The binder covered a surface of its target, an argininosuccinate lyase from Alphaproteobacteria, made up of a stretch of β-sheet and the long loop beside it. One strand offered backbone groups for pairing, leucine, methionine and isoleucine side chains formed a nonpolar patch, and the loop presented a tyrosine and several glycines. Acidic residues were scattered around the site.

Target sequence: MKTFLTAASAAALLAFQAPAHAEDLEFLLVNDSSADLVEFNVSPASSDDWEGNLMEGGYLAPGYEIGVLIADGATTCVYDIRGSFADGSEAEDYGLDLCDLGEYTFTD

Starting sequence of the 63-residue minibinder: RKEFEELSPHQAEVVIRGGRPYALFRFLPDGFLIIPEPFDSEAEARAFIAENRRRWLARRAAQ

Co-folded model of the target and the binder:
Amino acid sequence: MKTFLTAASAAALLAFQAPAHAEDLEFLLVNDSSADLVEFNVSPASSDDWEGNLMEGGYLAPGYEIGVLIADGATTCVYDIRGSFADGSEAEDYGLDLCDLGEYTFTD
Amino acid sequence: RKEFEELSPHQAEVVIRGGRPYALFRFLPDGFLIIPEPFDSEAEARAFIAENRRRWLARRAAQ
Repeated sequence: MKTFLTAASAAALLAFQAPAHAEDLEFLLVNDSSADLVEFNVSPASSDDWEGNLMEGGYLAPGYEIGVLIADGATTCVYDIRGSFADGSEAEDYGLDLCDLGEYTFTD
Repeated sequence: RKEFEELSPHQAEVVIRGGRPYALFRFLPDGFLIIPEPFDSEAEARAFIAENRRRWLARRAAQ
């Protein structure tokens, strides 16, 4: 069938292939606290456990910032965040909409 | 350009975004850290990664 939808169907198949990875989440992580951030966990809110430590083997010093990219293939926007600091403190934040978040900041 | 503190280097790579090279540090299969400022060239991004690796290894060797 050669309708005007025929060309759109072929282009739609290519379009379906091209943007499969547009769902990556990205935000700026800022440490505006007085201690080194030594652990950082981000997990879908539906997860029962924290996923891996994004600060593995390193740290984010006070006054520094770094980009975070989440490419887990999930369709959810709602995540939980955990940070652990060199002074022994810990911060957790639940139910964050990472699709709308441009920046996440730890403060004292 | 802002130097980042010590990061584990074992999955570091250069990525091109909008025609500009960035340094990316892959610590998890689906979670990454990326230096927020692009570099002037791929060579400069690779040099940053190499320097970070050198510092990381030197610190481990000193322990």

All structures were computed, and each effect on binding was judged from a structure prediction model's assessment of the interface, with nothing measured.

In the starting design, the binder's third strand paired with the target, F32 and I34 making backbone hydrogen bonds to target L69 and G67, and binder D30 adding another to target A71. Binder L33 rested on target L54, M55 and I66, while binder R17 formed a salt bridge with target E26. Near the binder's N-terminus, F4 lay against target L60 and I66, and from its helix W56 reached the backbone of target G57. Each design below was a single edit of the incumbent, the best design up to that point, and was compared with it.

The first design changed E to W at position 6, and predicted binding was unchanged. In the binder's N-terminal loop, the glutamate had only grazed target G57, G58 and Y59, and the tryptophan likewise just brushed G58 and Y59. With the loop lying as it did, a larger side chain apparently found little to settle against. The starting design remained the incumbent.

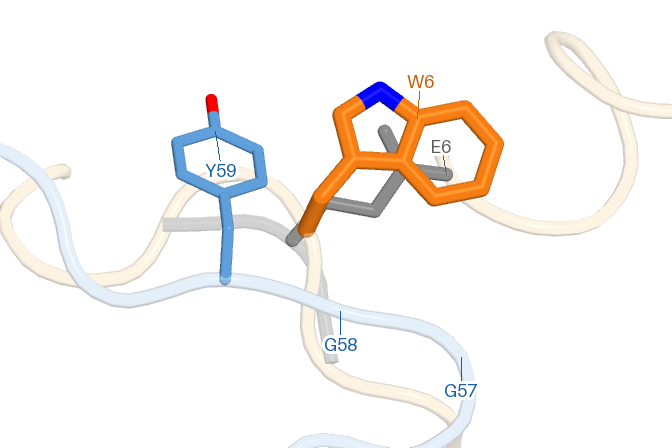
E to W at position 6, with the old side chain in gray, the new one in orange and target G57, G58 and Y59 in blue. Throughout, dashed lines are the polar contacts of just the one model drawn; the text counts only contacts that most of the models share.

An edit of L to V at position 33 was predicted to impair binding severely. The leucine had extended from the binder's third strand onto target L54, M55 and I66. With valine, the binder could not be placed reliably, so there were no new contacts to compare. Valine suits a strand but is a carbon shorter, which suggested that the nonpolar patch needed leucine's reach. The edit was dropped.

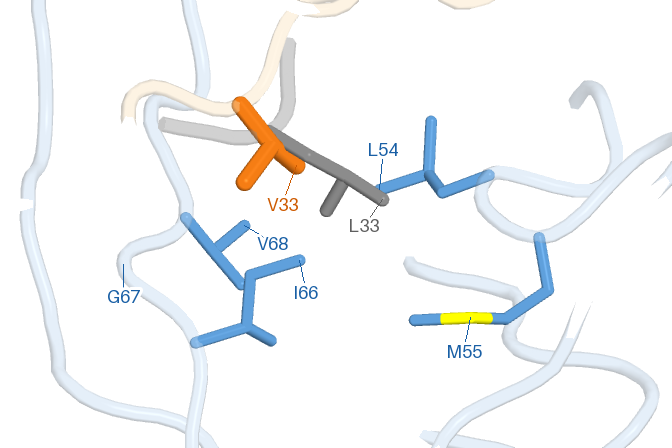
L to V at position 33, shown with target L54, M55, I66, G67 and V68.

With F to G at position 4, predicted binding was greatly improved. The binder gave up the ring's contacts with target L60 and I66, and G4 instead made a backbone hydrogen bond to target A61. Its neighbours engaged too: binder E5 settled against target L60, and binder E6 formed two hydrogen bonds with target Y59, one of them between backbones. Removing the ring, together with glycine's conformational freedom, probably let the two loops lie main chain to main chain. This design became the incumbent.

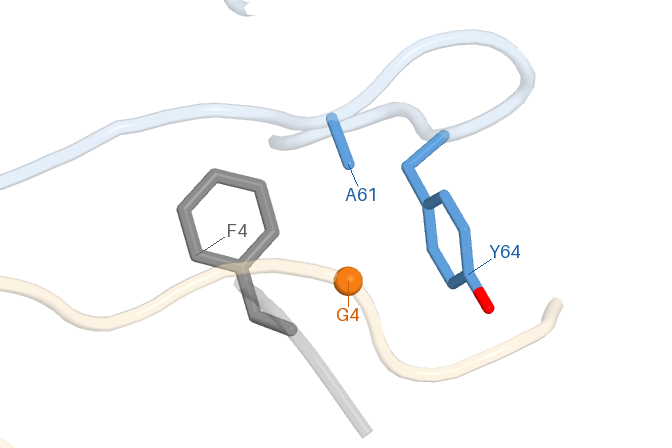
F to G at position 4 beside target A61 and Y64, with the old binder laid onto the new pose.

Changing D to N at position 30 reduced predicted binding. In the loop before the binder's third strand, both residues made the backbone hydrogen bond to target A71 and touched target D72, though packing against A71 passed from this position to binder F32. Further away, binder L28 left target G52, and binder R59 lost a hydrogen bond to the backbone of target G57. Removing a negative charge near an acidic target residue might have been expected to help, but these other losses may have outweighed any relief. D30 was kept.

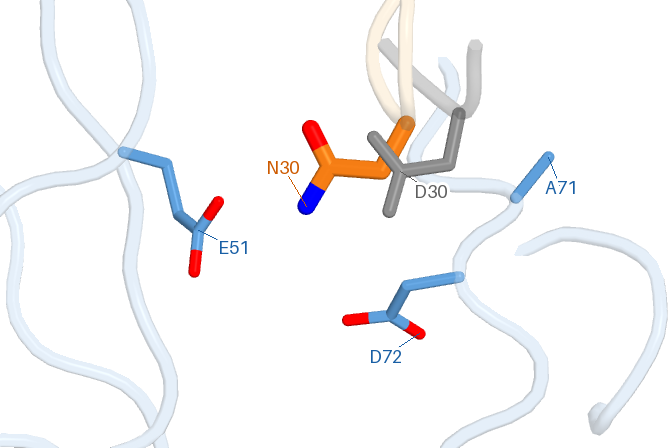
D to N at position 30, with target E51, A71 and D72.

The next design changed G to Q at position 4 and was predicted to impair binding. Glutamine made no lasting contact with the target, so the backbone hydrogen bond to target A61 disappeared, as did one of the bonds from binder E6 to target Y59. This fitted the idea that a side chain here hindered the close approach of the two loops. Glycine stayed.

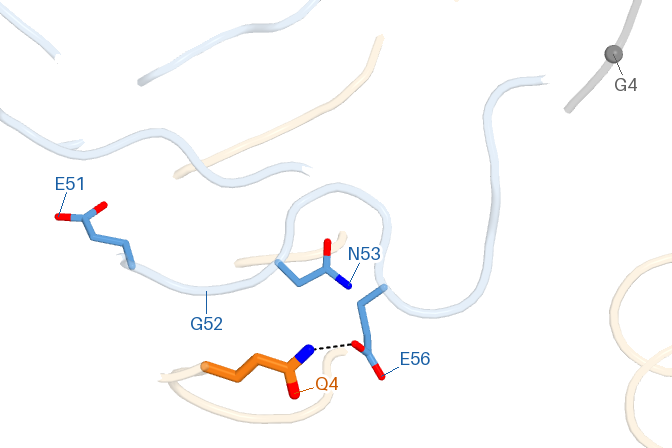
G to Q at position 4, with the old binder laid onto the new pose and target E51, G52, N53 and E56 drawn.

For E to L at position 6, predicted binding was improved. Leucine preserved the backbone hydrogen bond to target Y59 and, though unable to make glutamate's additional bond, lay against both G58 and Y59. Binder R55 now hydrogen-bonded to that tyrosine, and binder F32 touched target A71. In exchange, binder E5, L28 and L33 lost contact with target L60, L54 and M55, respectively. A nonpolar side chain plausibly suited the flat glycine and tyrosine surface better than a carboxylate. Tryptophan had been tried only before the loop engaged, so it was not a direct comparison. L6 was carried forward alongside G4.

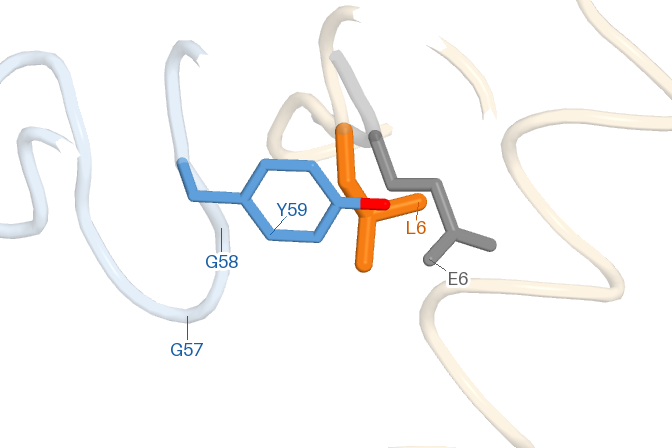
E to L at position 6, shown with target G57, G58 and Y59.

On this new incumbent, D to N at position 30 left predicted binding unchanged. The backbone hydrogen bond to target A71 persisted, while the side chain traded its contact with target D72 for packing and a hydrogen bond with target E51. Binder R59 also came against target Y59. An amide can donate a hydrogen bond to a carboxylate, but such bonds compete with water at a protein surface and may be worth little. The edit was not retained.

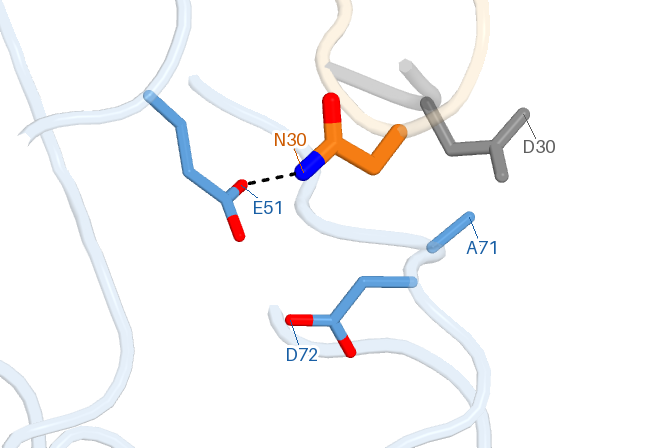
D to N at position 30, near target E51, A71 and D72.

An edit of G to T at position 31 was predicted to improve binding. Glycine, in the binder's third strand, had only skimmed target L54 and L69. Threonine packed against L54, and binder L28 regained its own contact with that leucine. Being branched at the β-carbon, threonine favors strand geometry far more than glycine does, so it may have both steadied the pairing strand and covered more of the nonpolar patch. This design took over as the incumbent.

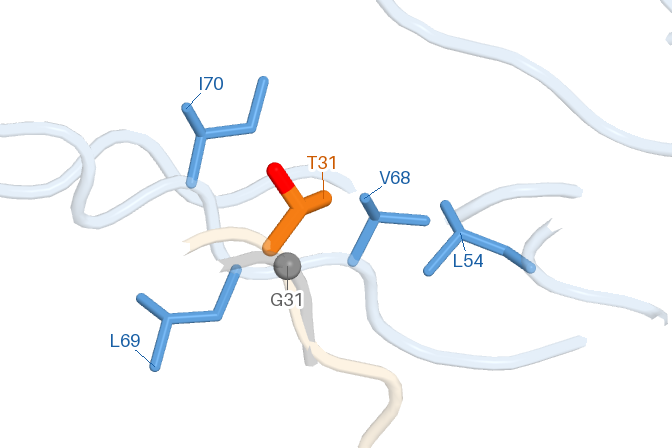
G to T at position 31, with target L54, V68, L69 and I70.

Changing W to S at position 56 sharply reduced predicted binding. From the binder's helix, tryptophan had lain against target G57 and hydrogen-bonded to the backbone of target E56, whereas serine scarcely reached G57. The bonds from binder G4 to target A61 and from binder R55 to target Y59 were also lost. A glycine leaves its backbone open to a broad ring, and the indole NH can bond to a nearby carbonyl, so W56 probably helped hold this whole side of the interface together. The incumbent stood.

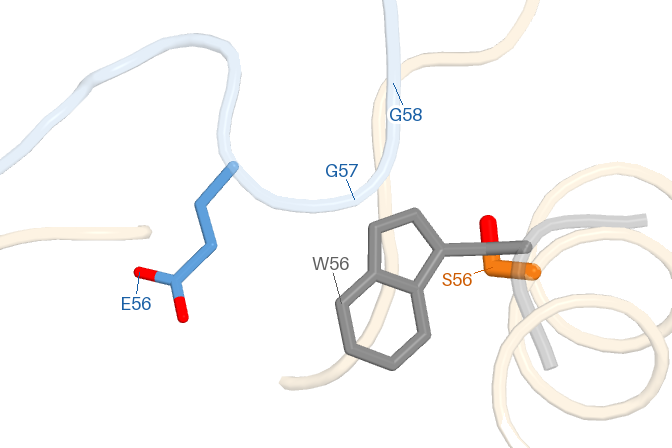
W to S at position 56, beside target E56, G57 and G58.

One helical turn along, R to H at position 60 was predicted to impair binding. The arginine had no consistent partner on the target, while histidine touched target G57 and hydrogen-bonded to its backbone. Binder K2 also gained a salt bridge with target D36 and contact with target Y59, but binder R59 lost its bond to G57. Histidine may have displaced a better-placed neighbour, although the contacts, which were mostly gains, did not clearly explain the result. R60 was retained.

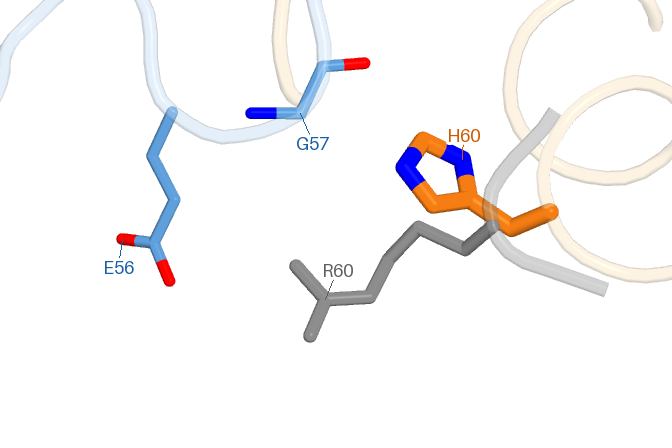
R to H at position 60, shown with target E56 and G57.

With L to K at position 6, predicted binding was greatly reduced. Lysine held neither leucine's packing against target G58 and Y59 nor its backbone bond to Y59, and the binder shifted on the target. Binder G4, L7 and R55 lost their respective contacts with target A61, I66 and Y59, and only a contact between binder I35 and target I66 was gained. Although the target was acidic overall, this spot seemed to favor a nonpolar group and to offer a positive charge no partner. Leucine stayed.

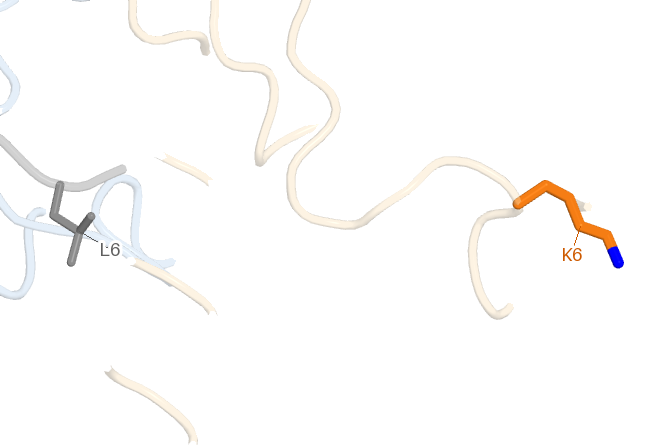
L to K at position 6, with the old binder laid onto the new pose and no target residue close enough to be drawn.

The edit of D to N at position 30 was then made with T31 in place, and predicted binding was unchanged. Both residues bonded to the backbone of target A71 and touched target D72, and no contacts changed elsewhere. Across the three backgrounds, neutralizing this side chain had brought no benefit, which suggested that its charge was not limiting the design. The incumbent kept its aspartate.

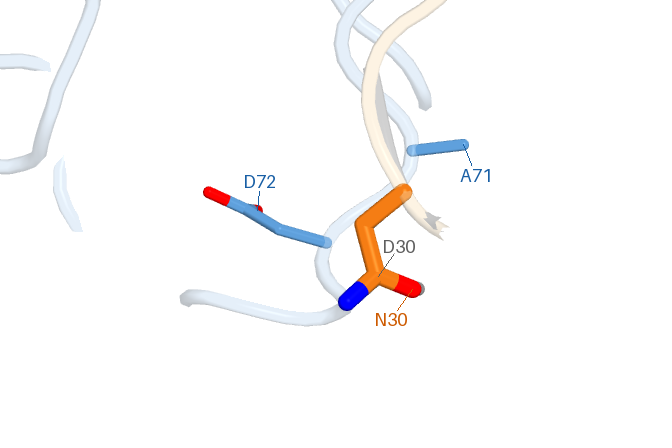
D to N at position 30, with target A71 and D72.

A design carrying G to E at position 4 had reduced predicted binding. Unlike glutamine, glutamate preserved the backbone hydrogen bond to target A61, and it added contact with target Y64. Binder K2 engaged target D36 and Y59 and binder E5 touched target L60, while binder L28 came away from target L54. The contacts alone did not account for the decline. Since glycine had now outranked phenylalanine, glutamine and glutamate, one possibility was that the bound loop accommodated a side chain only with some strain. The edit was discarded.

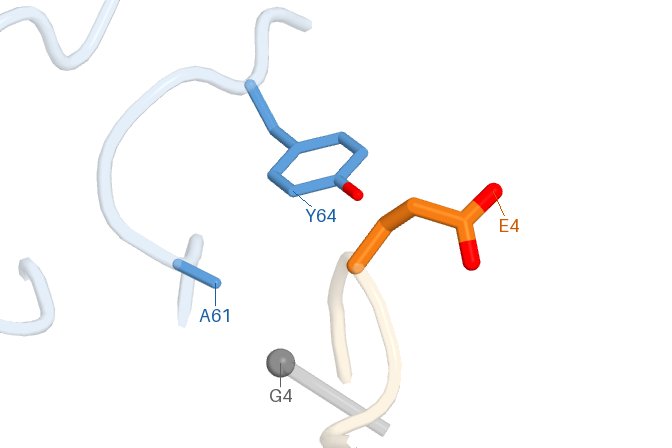
G to E at position 4, beside target A61 and Y64.

Changing S to R at position 8 made no appreciable difference to predicted binding. Serine had been in only marginal contact with target E56, whereas arginine lay along it and formed a salt bridge. Meanwhile, binder L28 lost contact with target G52 and L54. The new ion pair may have been offset by that lost packing, or simply weakened by exposure to water. The incumbent was left as it was.

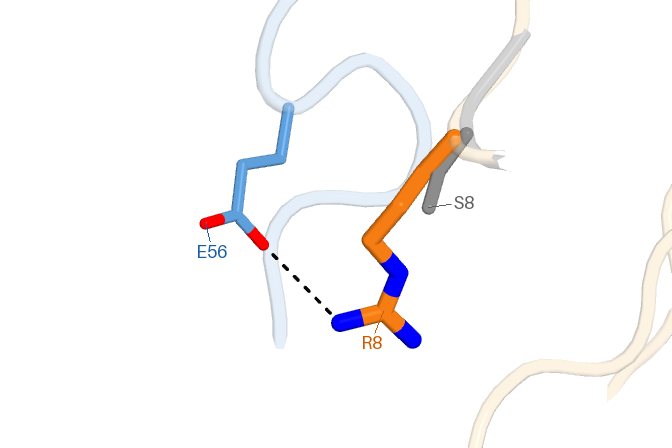
S to R at position 8, shown with target E56.

After an edit of L to I at position 7, predicted binding was unchanged. Leucine had reached from the binder's N-terminal loop to target M55 and I66, and isoleucine kept only the I66 contact. This position apparently tolerated a change of branching in a nonpolar side chain of the same size. Leucine was retained.

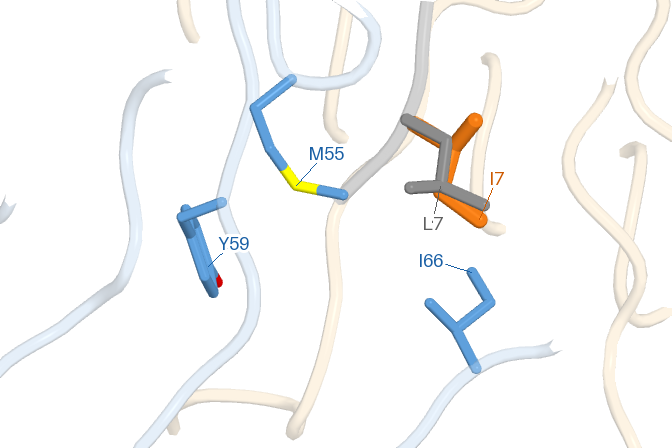
L to I at position 7, with target M55, Y59 and I66.

In the binder's third strand, F to V at position 32 left predicted binding about the same. Like phenylalanine, valine made the backbone hydrogen bond to target L69 and packed against that residue. Binder D30 moved its packing from target D72 to A71, and binder L28 lost target G52 and L54. The aromatic ring thus seemed dispensable as long as the strand pairing and the L69 contact survived, in marked contrast to the effect of valine at neighbouring position 33. The edit was not carried forward.

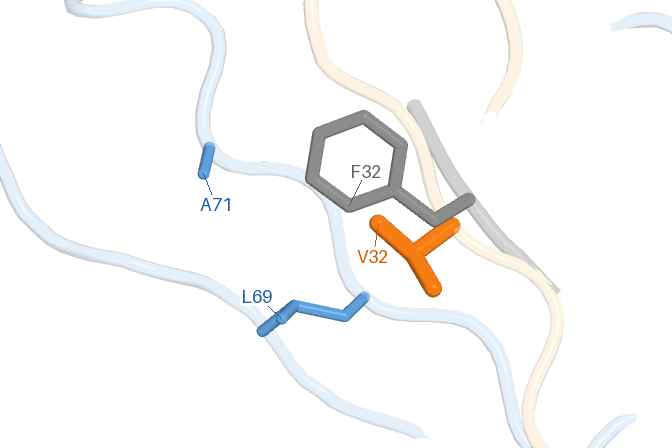
F to V at position 32, beside target L69 and A71.

An edit of S to P at position 8 was predicted to improve binding. Where serine had hardly met target E56, proline rested against both M55 and E56. Binder L33 regained contact with target M55, although binder L7 lost target I66. Proline's ring supplies a compact nonpolar surface and restricts the backbone, so it may have extended the packing while holding the loop in a suitable shape, a combination that neither serine nor arginine offered. This design became the incumbent.

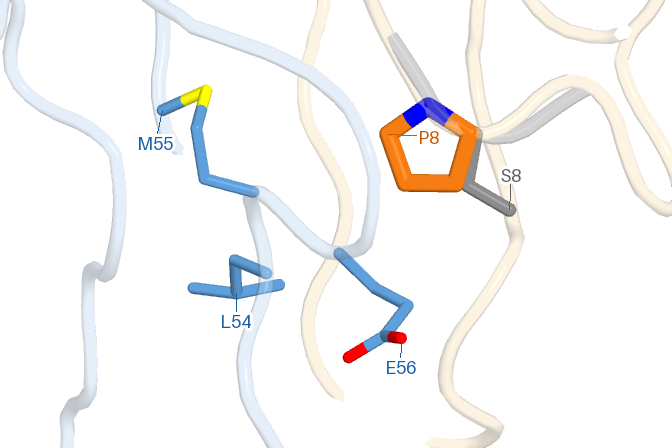
S to P at position 8, shown with target L54, M55 and E56.

That design was the best overall, combining F to G at position 4, E to L at position 6, S to P at position 8 and G to T at position 31. Its interface was modelled with confidence, and its predicted binding was greatly improved over the start.

Final sequence: RKEGELLPPHQAEVVIRGGRPYALFRFLPDTFLIIPEPFDSEAEARAFIAENRRRWLARRAAQ

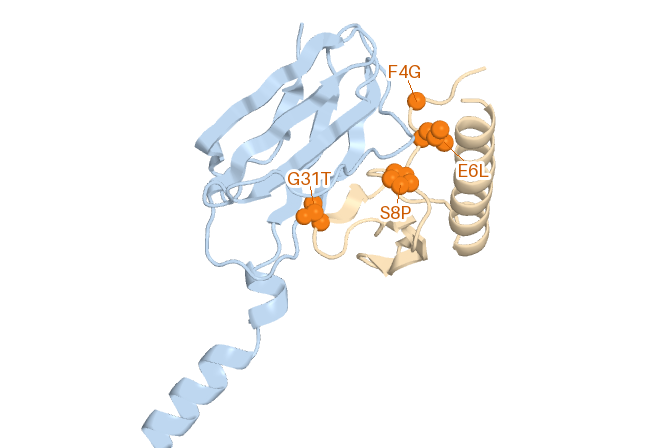
The whole final complex, with the target in pale blue, the binder in pale orange and the side chains that differ from the start as orange spheres.

Taken together, the predictions favored a binder that paired its backbone with the target in two places and covered the nonpolar patch between them. One pairing joined binder positions 30, 32 and 34 to target A71, L69 and G67. There, the favored residues were leucine at 33, reaching target L54, M55 and I66, and threonine at 31, against target L54 and I70, while position 32 accepted either phenylalanine or valine. The other pairing joined the binder's N-terminal loop to target Y59 and A61. It fared best with glycine at 4, leucine at 6 over target G58 and Y59, and proline at 8 against target M55 and E56. From the helix, the large ring of binder W56 was favored over target G57. Binder R55 and R59 supplied hydrogen bonds nearby, and K2 and R17 made salt bridges to target D36 and E26, though none of these four was tested by an edit.

The predictions weighed most heavily against shrinking binder L33 or W56, or placing lysine at 6 or phenylalanine at 4. They also disfavored glutamine or glutamate at 4 and histidine at 60. Making the binder more positive at 8 or less negative at 30 earned nothing, despite the acidic target residues nearby. On this surface, predicted binding responded better to close backbone pairing and well-fitted nonpolar side chains than to charge matching.